The nanobody covers a patch of a YcgL domain-containing protein from Methanosarcinales in which an acidic loop and the adjoining helix lie beside a largely hydrophobic loop and part of a strand. The binder meets this surface with its framework as well as its complementarity-determining regions (CDRs).

Target sequence: MYRARAYKNQDRFILHLFSEGGEWEADKLTVLSNLMERYRIPFLHIPVGKALFEVKNIPSDDMHSILLELERYGFTVSSARQHRGEK

Starting nanobody: QVQLVESGGGMVQPGGSLRLSCAASGFILRVIQESWVRRAPGKGPEWVSYINGNGGNTDYADSVKGRFTISRDNAKNTLYLQMNSLKPEDTALYYCARLVITLSNKAKGIWGQGTQVTVSS

In silico complex, binder last:
């Protein structure tokens, strides 16, 4: 099971990428590699202590097509607003 | 199972230098990418530097460009961060993170417990 979740952060998006168990099969790595090349994403952020990959600062214009591509290739996609933590 | 172990942190005066190391405590079939991330007191994580697995591409956060150098020793499978001209704002817990291929021929992200760097007069 592979999941992708987009979070809006002001006028940009953050994308979180998950696999069940934290491991990635070769066909899904190929999907990620192609997506990264197409959208000029040079690397994946690996948040310490979390079993996920993160892509930061995605323009809104790219986020819809990124989610469609991920869904086409077997990711369960969703979106959520990221609360900015005002207290 | 594989863990990363960071080392080389410590206390140093402003303007000083430190070299951080990151080694694996298990077998890694291949490294796809590596990075350094830091967490200053009371702050969230900040990406510091990136190197791809073949060593061809590197990048740095603006706050450290020209002062920090990421490198790796392929023979020892060890990642380094050379930190020069250190400033008090570089005080943080420094983590290495890797995207690796394991013996099961699957990819995963791994990280260590961090090494503390304190820059103070």

At the outset, binder Gln33, Trp47, Tyr50, Tyr95, Ala97 and Trp111 line the target loop running from Pro42 to Lys50, while CDR3 also reaches target Glu23, Trp24, Glu25, Leu29 and Phe53. Numbering is sequential along each chain and follows no antibody scheme. All structures and binding outcomes here are computational estimates, and none has been measured. Each trial modifies the best design so far, the incumbent, and is compared with it.

## Trial 1: Ala107Phe

Ala107 in CDR3 touches target Leu29 and shares a backbone hydrogen bond with target Trp24. Replacing it with phenylalanine is predicted to weaken binding, so the starting design remains the incumbent. The variant cannot be placed reliably on the target; the loop, in this sequence, may struggle to accommodate a ring.

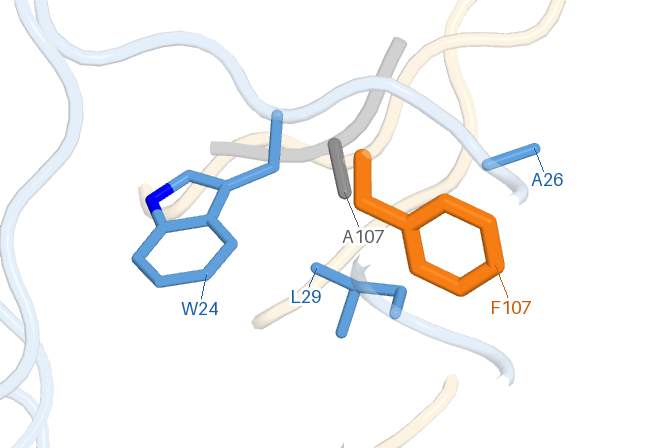
Ala107Phe, with the old side chain in gray, the new one in orange, and target Trp24, Ala26 and Leu29 in blue. Throughout, dashed lines are the polar contacts of just the one model drawn; the text goes by what most predictions agree on, which may be fewer bonds.

## Trial 2: Gln33Tyr

Gln33 in CDR1 lies against target Phe43 and Leu44 and hydrogen-bonds to the Leu44 backbone. With tyrosine here the modelled interface deteriorates, and glutamine stays. The new contacts are uncertain, but a rigid ring probably cannot present a polar group where the flexible amide does.

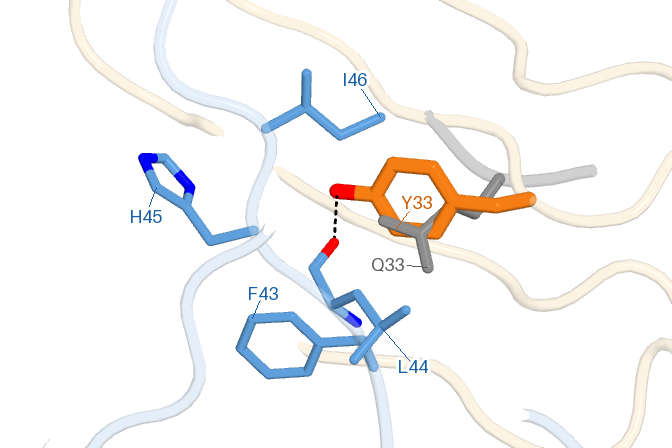
Gln33Tyr beside target Phe43, Leu44, His45 and Ile46.

## Trial 3: Asp59Glu

Asp59 in CDR2 has no consistent contact with the target. Lengthening it to glutamate is predicted to strengthen binding, and the variant becomes the incumbent. Glu59 rests against target Phe43. Since the charge is unchanged, the gain plausibly comes from the extra methylene bringing the side chain within reach of the ring.

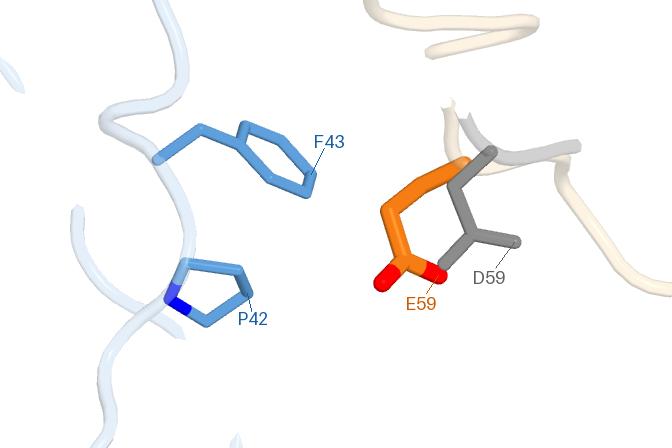
Asp59Glu with target Pro42 and Phe43.

## Trial 4: Gln33Val

In the incumbent, binder Gln33 still touches target Leu44 and bonds to its backbone. Valine makes the modelled interface much worse and is rejected. No dependable bound arrangement emerges. Both a larger and a smaller replacement have now lost ground, which suggests that the amide and its reach matter more than volume.

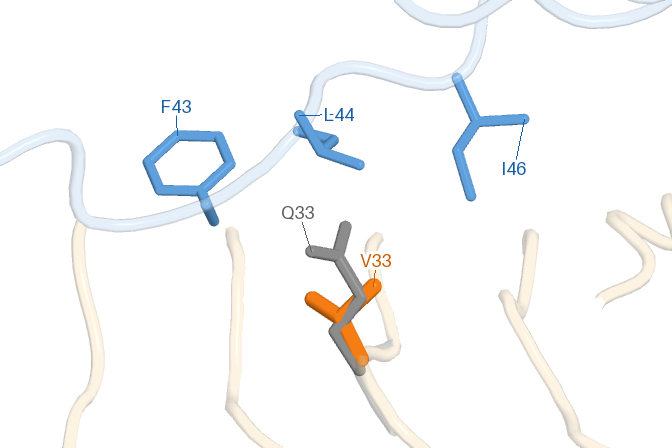
Gln33Val laid onto the earlier design's pose, with target Phe43, Leu44 and Ile46.

## Trial 5: Asn52Ser

Serine replaces Asn52, a CDR2 residue without a steady partner on the target. The modelled interface improves, and Ser52 is carried forward alongside Glu59. Serine makes no steady contact either, so the contacts do not explain the gain; an effect on loop conformation is one possibility.

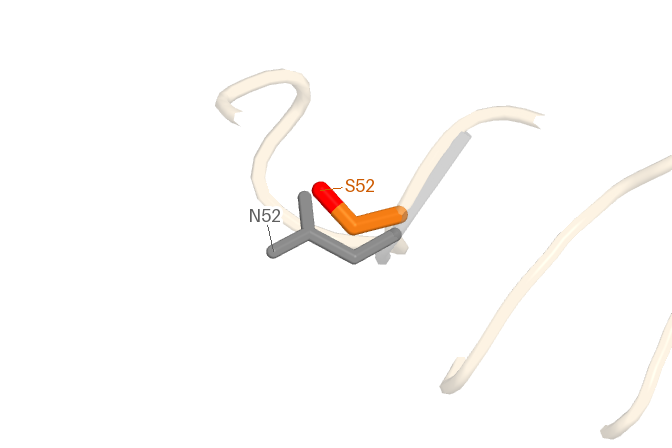
Asn52Ser, with no target residue near enough to be drawn.

## Trial 6: Glu59Phe

Binder Glu59, which leans on target Phe43, is exchanged for phenylalanine. Predicted binding weakens sharply, and glutamate is retained. The variant finds no well-defined position on the target. Aromatic rings can stack favorably, but this site may have room only for a slender chain with a tip that stays solvated.

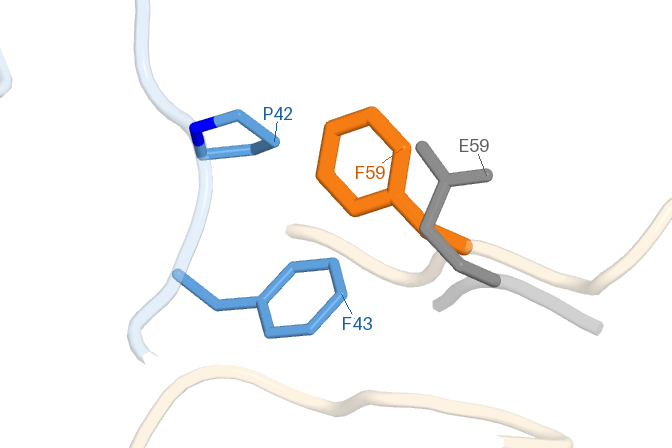
Glu59Phe near target Pro42 and Phe43.

## Trial 7: Gly109Asp

Gly109 in CDR3 just grazes target Phe53. When it becomes aspartate, the modelled interface deteriorates severely and the incumbent stands. The complex is too uncertain to supply new contacts. A carboxylate would be costly to bury beside a hydrophobic ring, and any side chain might crowd the site or restrict the backbone.

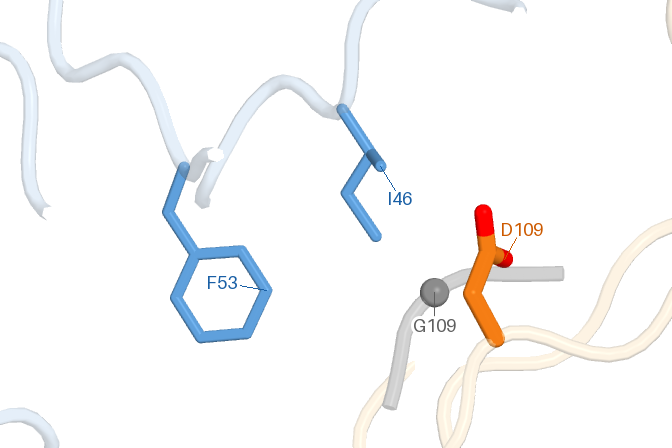
Gly109Asp with target Ile46 and Phe53.

## Trial 8: Lys106His

Lys106 in CDR3 lies along target Glu23 and Glu25, forming a salt bridge with the latter. Histidine is predicted to weaken binding greatly and is discarded. Although its placement is unresolved, histidine is shorter than lysine and mostly uncharged at neutral pH, so it is probably a poor partner for this acidic loop.

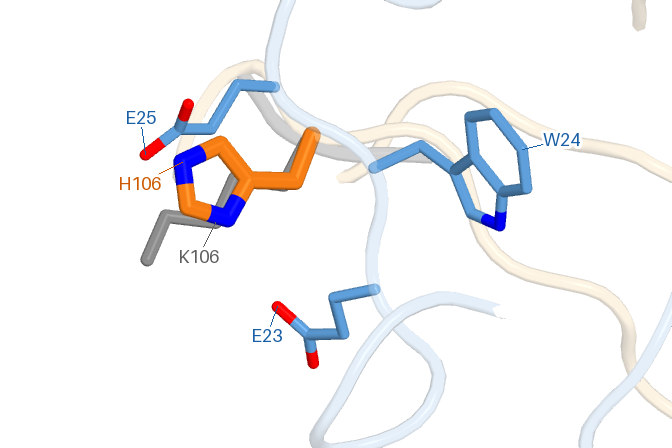
Lys106His facing target Glu23, Trp24 and Glu25.

## Trial 9: Leu103Ser + Ala107Phe

Two CDR3 residues change together: Leu103, which has no persistent target contact, and Ala107, which touches target Leu29 and bonds to the backbone of target Trp24. The pair is predicted to strengthen binding greatly, and both substitutions enter the incumbent.

Phe107 keeps the backbone hydrogen bond and nestles among target Trp24, Glu25, Lys28, Leu29, Leu32 and Phe53, apparently filling a largely nonpolar hollow. Ser103 gains no steady contact. Because Ala107Phe alone is unfavorable in trial 1, its value seems to depend on context. Ser103 may let the loop seat the ring, but Glu59 and Ser52 have also arrived since then, and this trial cannot apportion the credit.

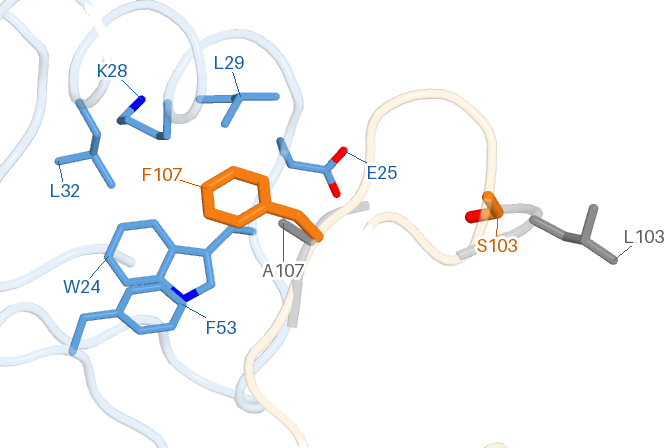
Leu103Ser + Ala107Phe with target Trp24, Glu25, Lys28, Leu29, Leu32 and Phe53.

## Trial 10: Asn105Val + Lys108Thr

In CDR3, Asn105 brushes target Ala26, and Lys108 lies against target Glu23. Changing them to valine and threonine brings a large deterioration in the modelled interface, and neither is kept. No trustworthy binding geometry results. Losing a positive charge beside the acidic loop could be responsible, as could placing two β-branched residues in CDR3.

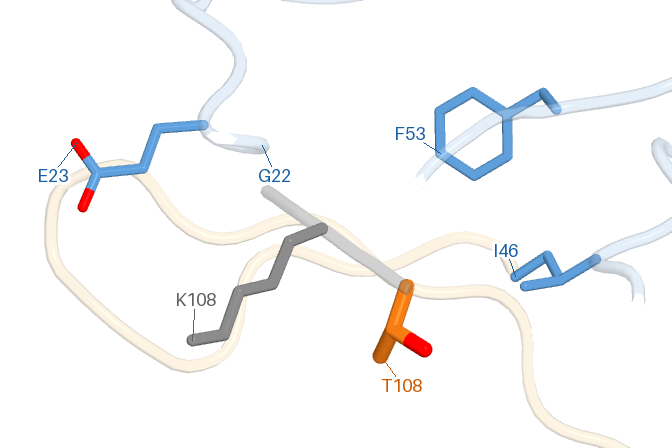
The Lys108Thr substitution with target Gly22, Glu23, Ile46 and Phe53.

## Trial 11: Tyr50Asp + Asn105Tyr

Tyr50 in CDR2 contacts target Phe43, whereas binder Asn105 only skims target Ala26. With aspartate and tyrosine in their respective places, predicted binding is far weaker, and the incumbent is unchanged. The variant's contacts cannot be established. Trading an aromatic neighbor of Phe43 for a short, charged group is a plausible cause, though added bulk at binder position 105 may contribute.

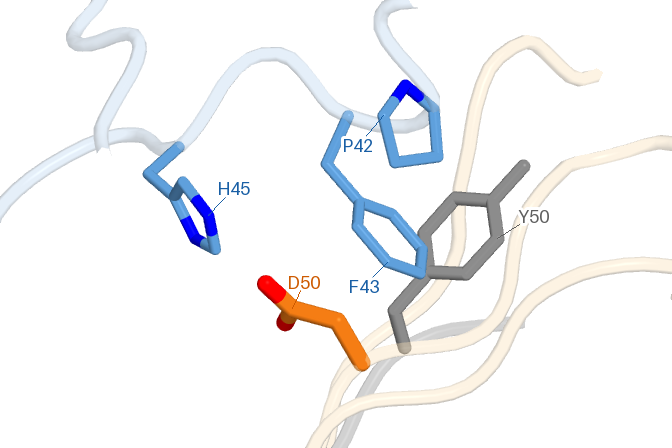
The Tyr50Asp substitution with target Pro42, Phe43 and His45.

## Trial 12: Ile101Leu

Ile101 in CDR3, which makes no regular contact with the target, becomes its isomer leucine. Predicted binding is essentially unchanged, so isoleucine stays. Leu101 lightly touches target Leu29, binder Phe107 gains target Ala26 but loses Leu32, and binder Lys108 parts from target Glu23. These small shifts appear to cancel out.

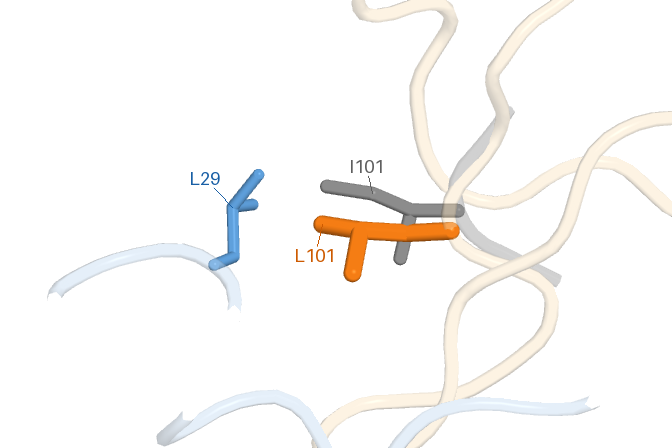
Ile101Leu next to target Leu29.

## Trial 13: Phe107Ile

Isoleucine takes the place of binder Phe107, which sits among target Trp24, Glu25, Lys28, Leu29, Leu32 and Phe53. The modelled interface deteriorates markedly, and the ring is retained. The variant does not settle into a credible complex. Hydrophobicity alone seems insufficient here, perhaps because a shorter, branched chain lacks the reach and flat face of phenylalanine.

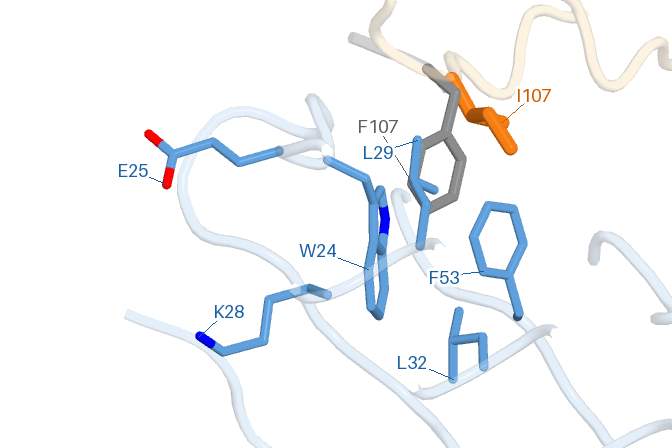
Phe107Ile among target Trp24, Glu25, Lys28, Leu29, Leu32 and Phe53.

## Trial 14: Thr102His + Asn105Val

Thr102 and Asn105 in CDR3 make only glancing contact with target Glu23 and Ala26, respectively. Their joint replacement is predicted to weaken binding substantially and is not adopted.

His102 hydrogen-bonds to target Glu23, Val105 forms a backbone hydrogen bond with target Ala26, and binder Lys106 and Lys108 both gain salt bridges to Glu23. However, Lys106 loses its bridge to target Glu25, and binder Phe107 loses target Leu32. The new polar bonds, which must compete with water, may be worth less than the interactions they displace. Neither substitution is tested alone.

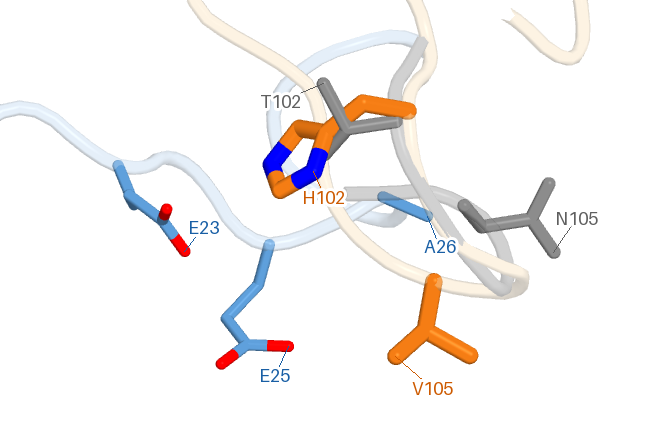
Thr102His + Asn105Val with target Glu23, Glu25 and Ala26.

## Trial 15: Phe107Ala

Binder Phe107, lodged between the target's acidic loop, helix and Phe53, reverts to alanine while Ser103 remains. Predicted binding falls steeply, and phenylalanine stays. Ala107 preserves the backbone bond to target Trp24 but otherwise touches only Leu29. This isolates the ring's contribution: the incumbent depends heavily on it, most likely for the surface it buries.

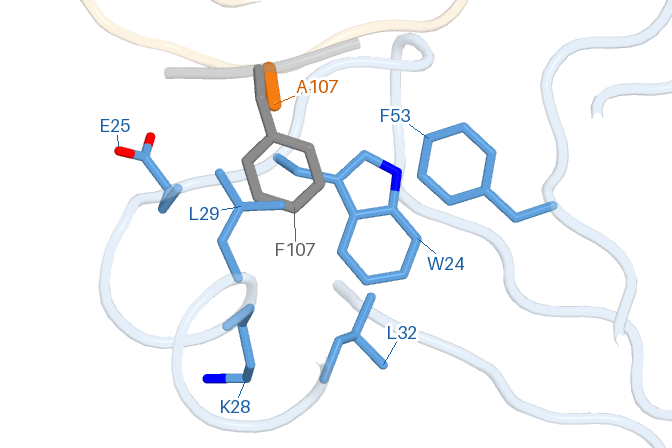
Phe107Ala with target Trp24, Glu25, Lys28, Leu29, Leu32 and Phe53.

## Trial 16: Ala97Val

Ala97, at the base of CDR3, sits against target Ile46. Enlarging it to valine leaves the modelled interface far poorer, and alanine is kept. With no reliable structure for the variant, the cause is uncertain, but the fit may already be too close for two more methyl groups.

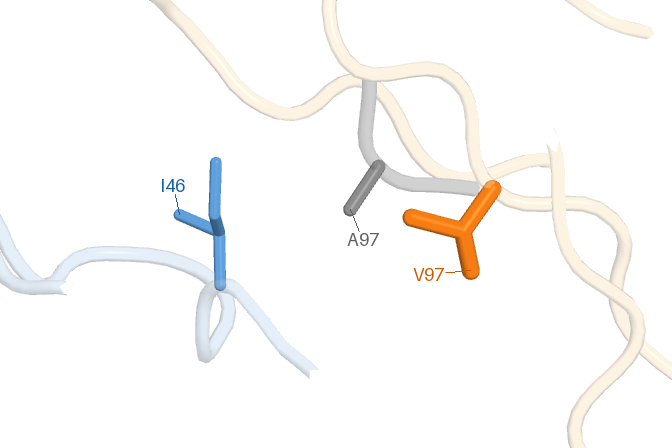
Ala97Val against target Ile46.

## Trial 17: Gly109Val

Binder Gly109 now makes faint contact with target Ile46 and Phe53. Valine is predicted to weaken binding severely, and the incumbent holds. The bound geometry is again unresolved. Since nonpolar valine and charged aspartate both fare badly, lack of room or a need for glycine's backbone freedom is a likelier explanation than charge alone.

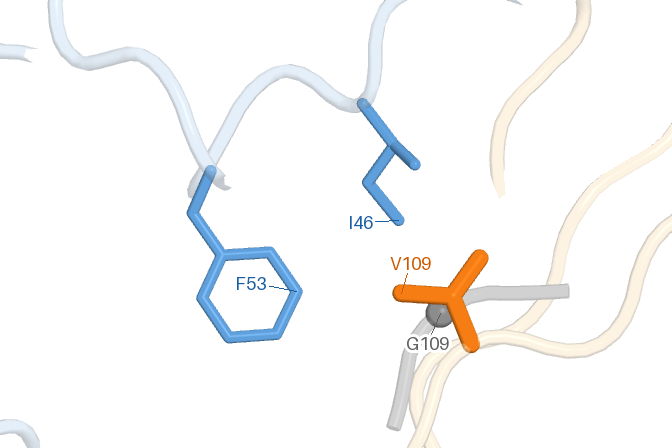
Gly109Val beside target Ile46 and Phe53.

## What the target wants from a binder

The best design is that of trial 9, carrying Asn52Ser + Asp59Glu + Leu103Ser + Ala107Phe. It is predicted to bind far more strongly than the starting nanobody, although its interface is modelled with only moderate confidence.

Final sequence: QVQLVESGGGMVQPGGSLRLSCAASGFILRVIQESWVRRAPGKGPEWVSYISGNGGNTEYADSVKGRFTISRDNAKNTLYLQMNSLKPEDTALYYCARLVITSSNKFKGIWGQGTQVTVSS

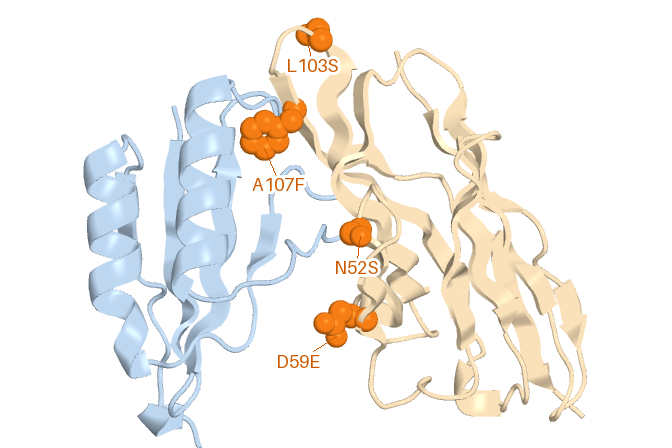
The whole final complex, with the target in pale blue, the binder in pale orange and the side chains that differ from the start as orange spheres.

Around the target's helix and acidic loop, the predictions favor phenylalanine at binder position 107, in the company of Ser52, Glu59 and Ser103. They also favor a long, positive side chain at 106, where lysine pairs with target Glu25. Nearby, binder Lys108, Ile32 and Leu99 meet target Glu23, Leu29 and Phe53, respectively.

Along the hydrophobic loop, the predictions favor glutamine at binder position 33 to bond with the target's Leu44 backbone, and glutamate at 59 to join binder Trp47 and Tyr50 around target Phe43. Framework Val37, Tyr95 and Trp111 cover target Val48, though no trial probes them. Close to target Ile46, the preference is for the binder's small Ala97 and Gly109.

The changes to avoid, on these predictions, are added bulk at binder positions 97 and 109, a ring at 59, loss of the amide at 33 or the charge at 106, and a smaller side chain at 107 once the ring is seated. Extra hydrogen bonds and salt bridges do not ensure a better modelled interface when existing contacts are lost along the way.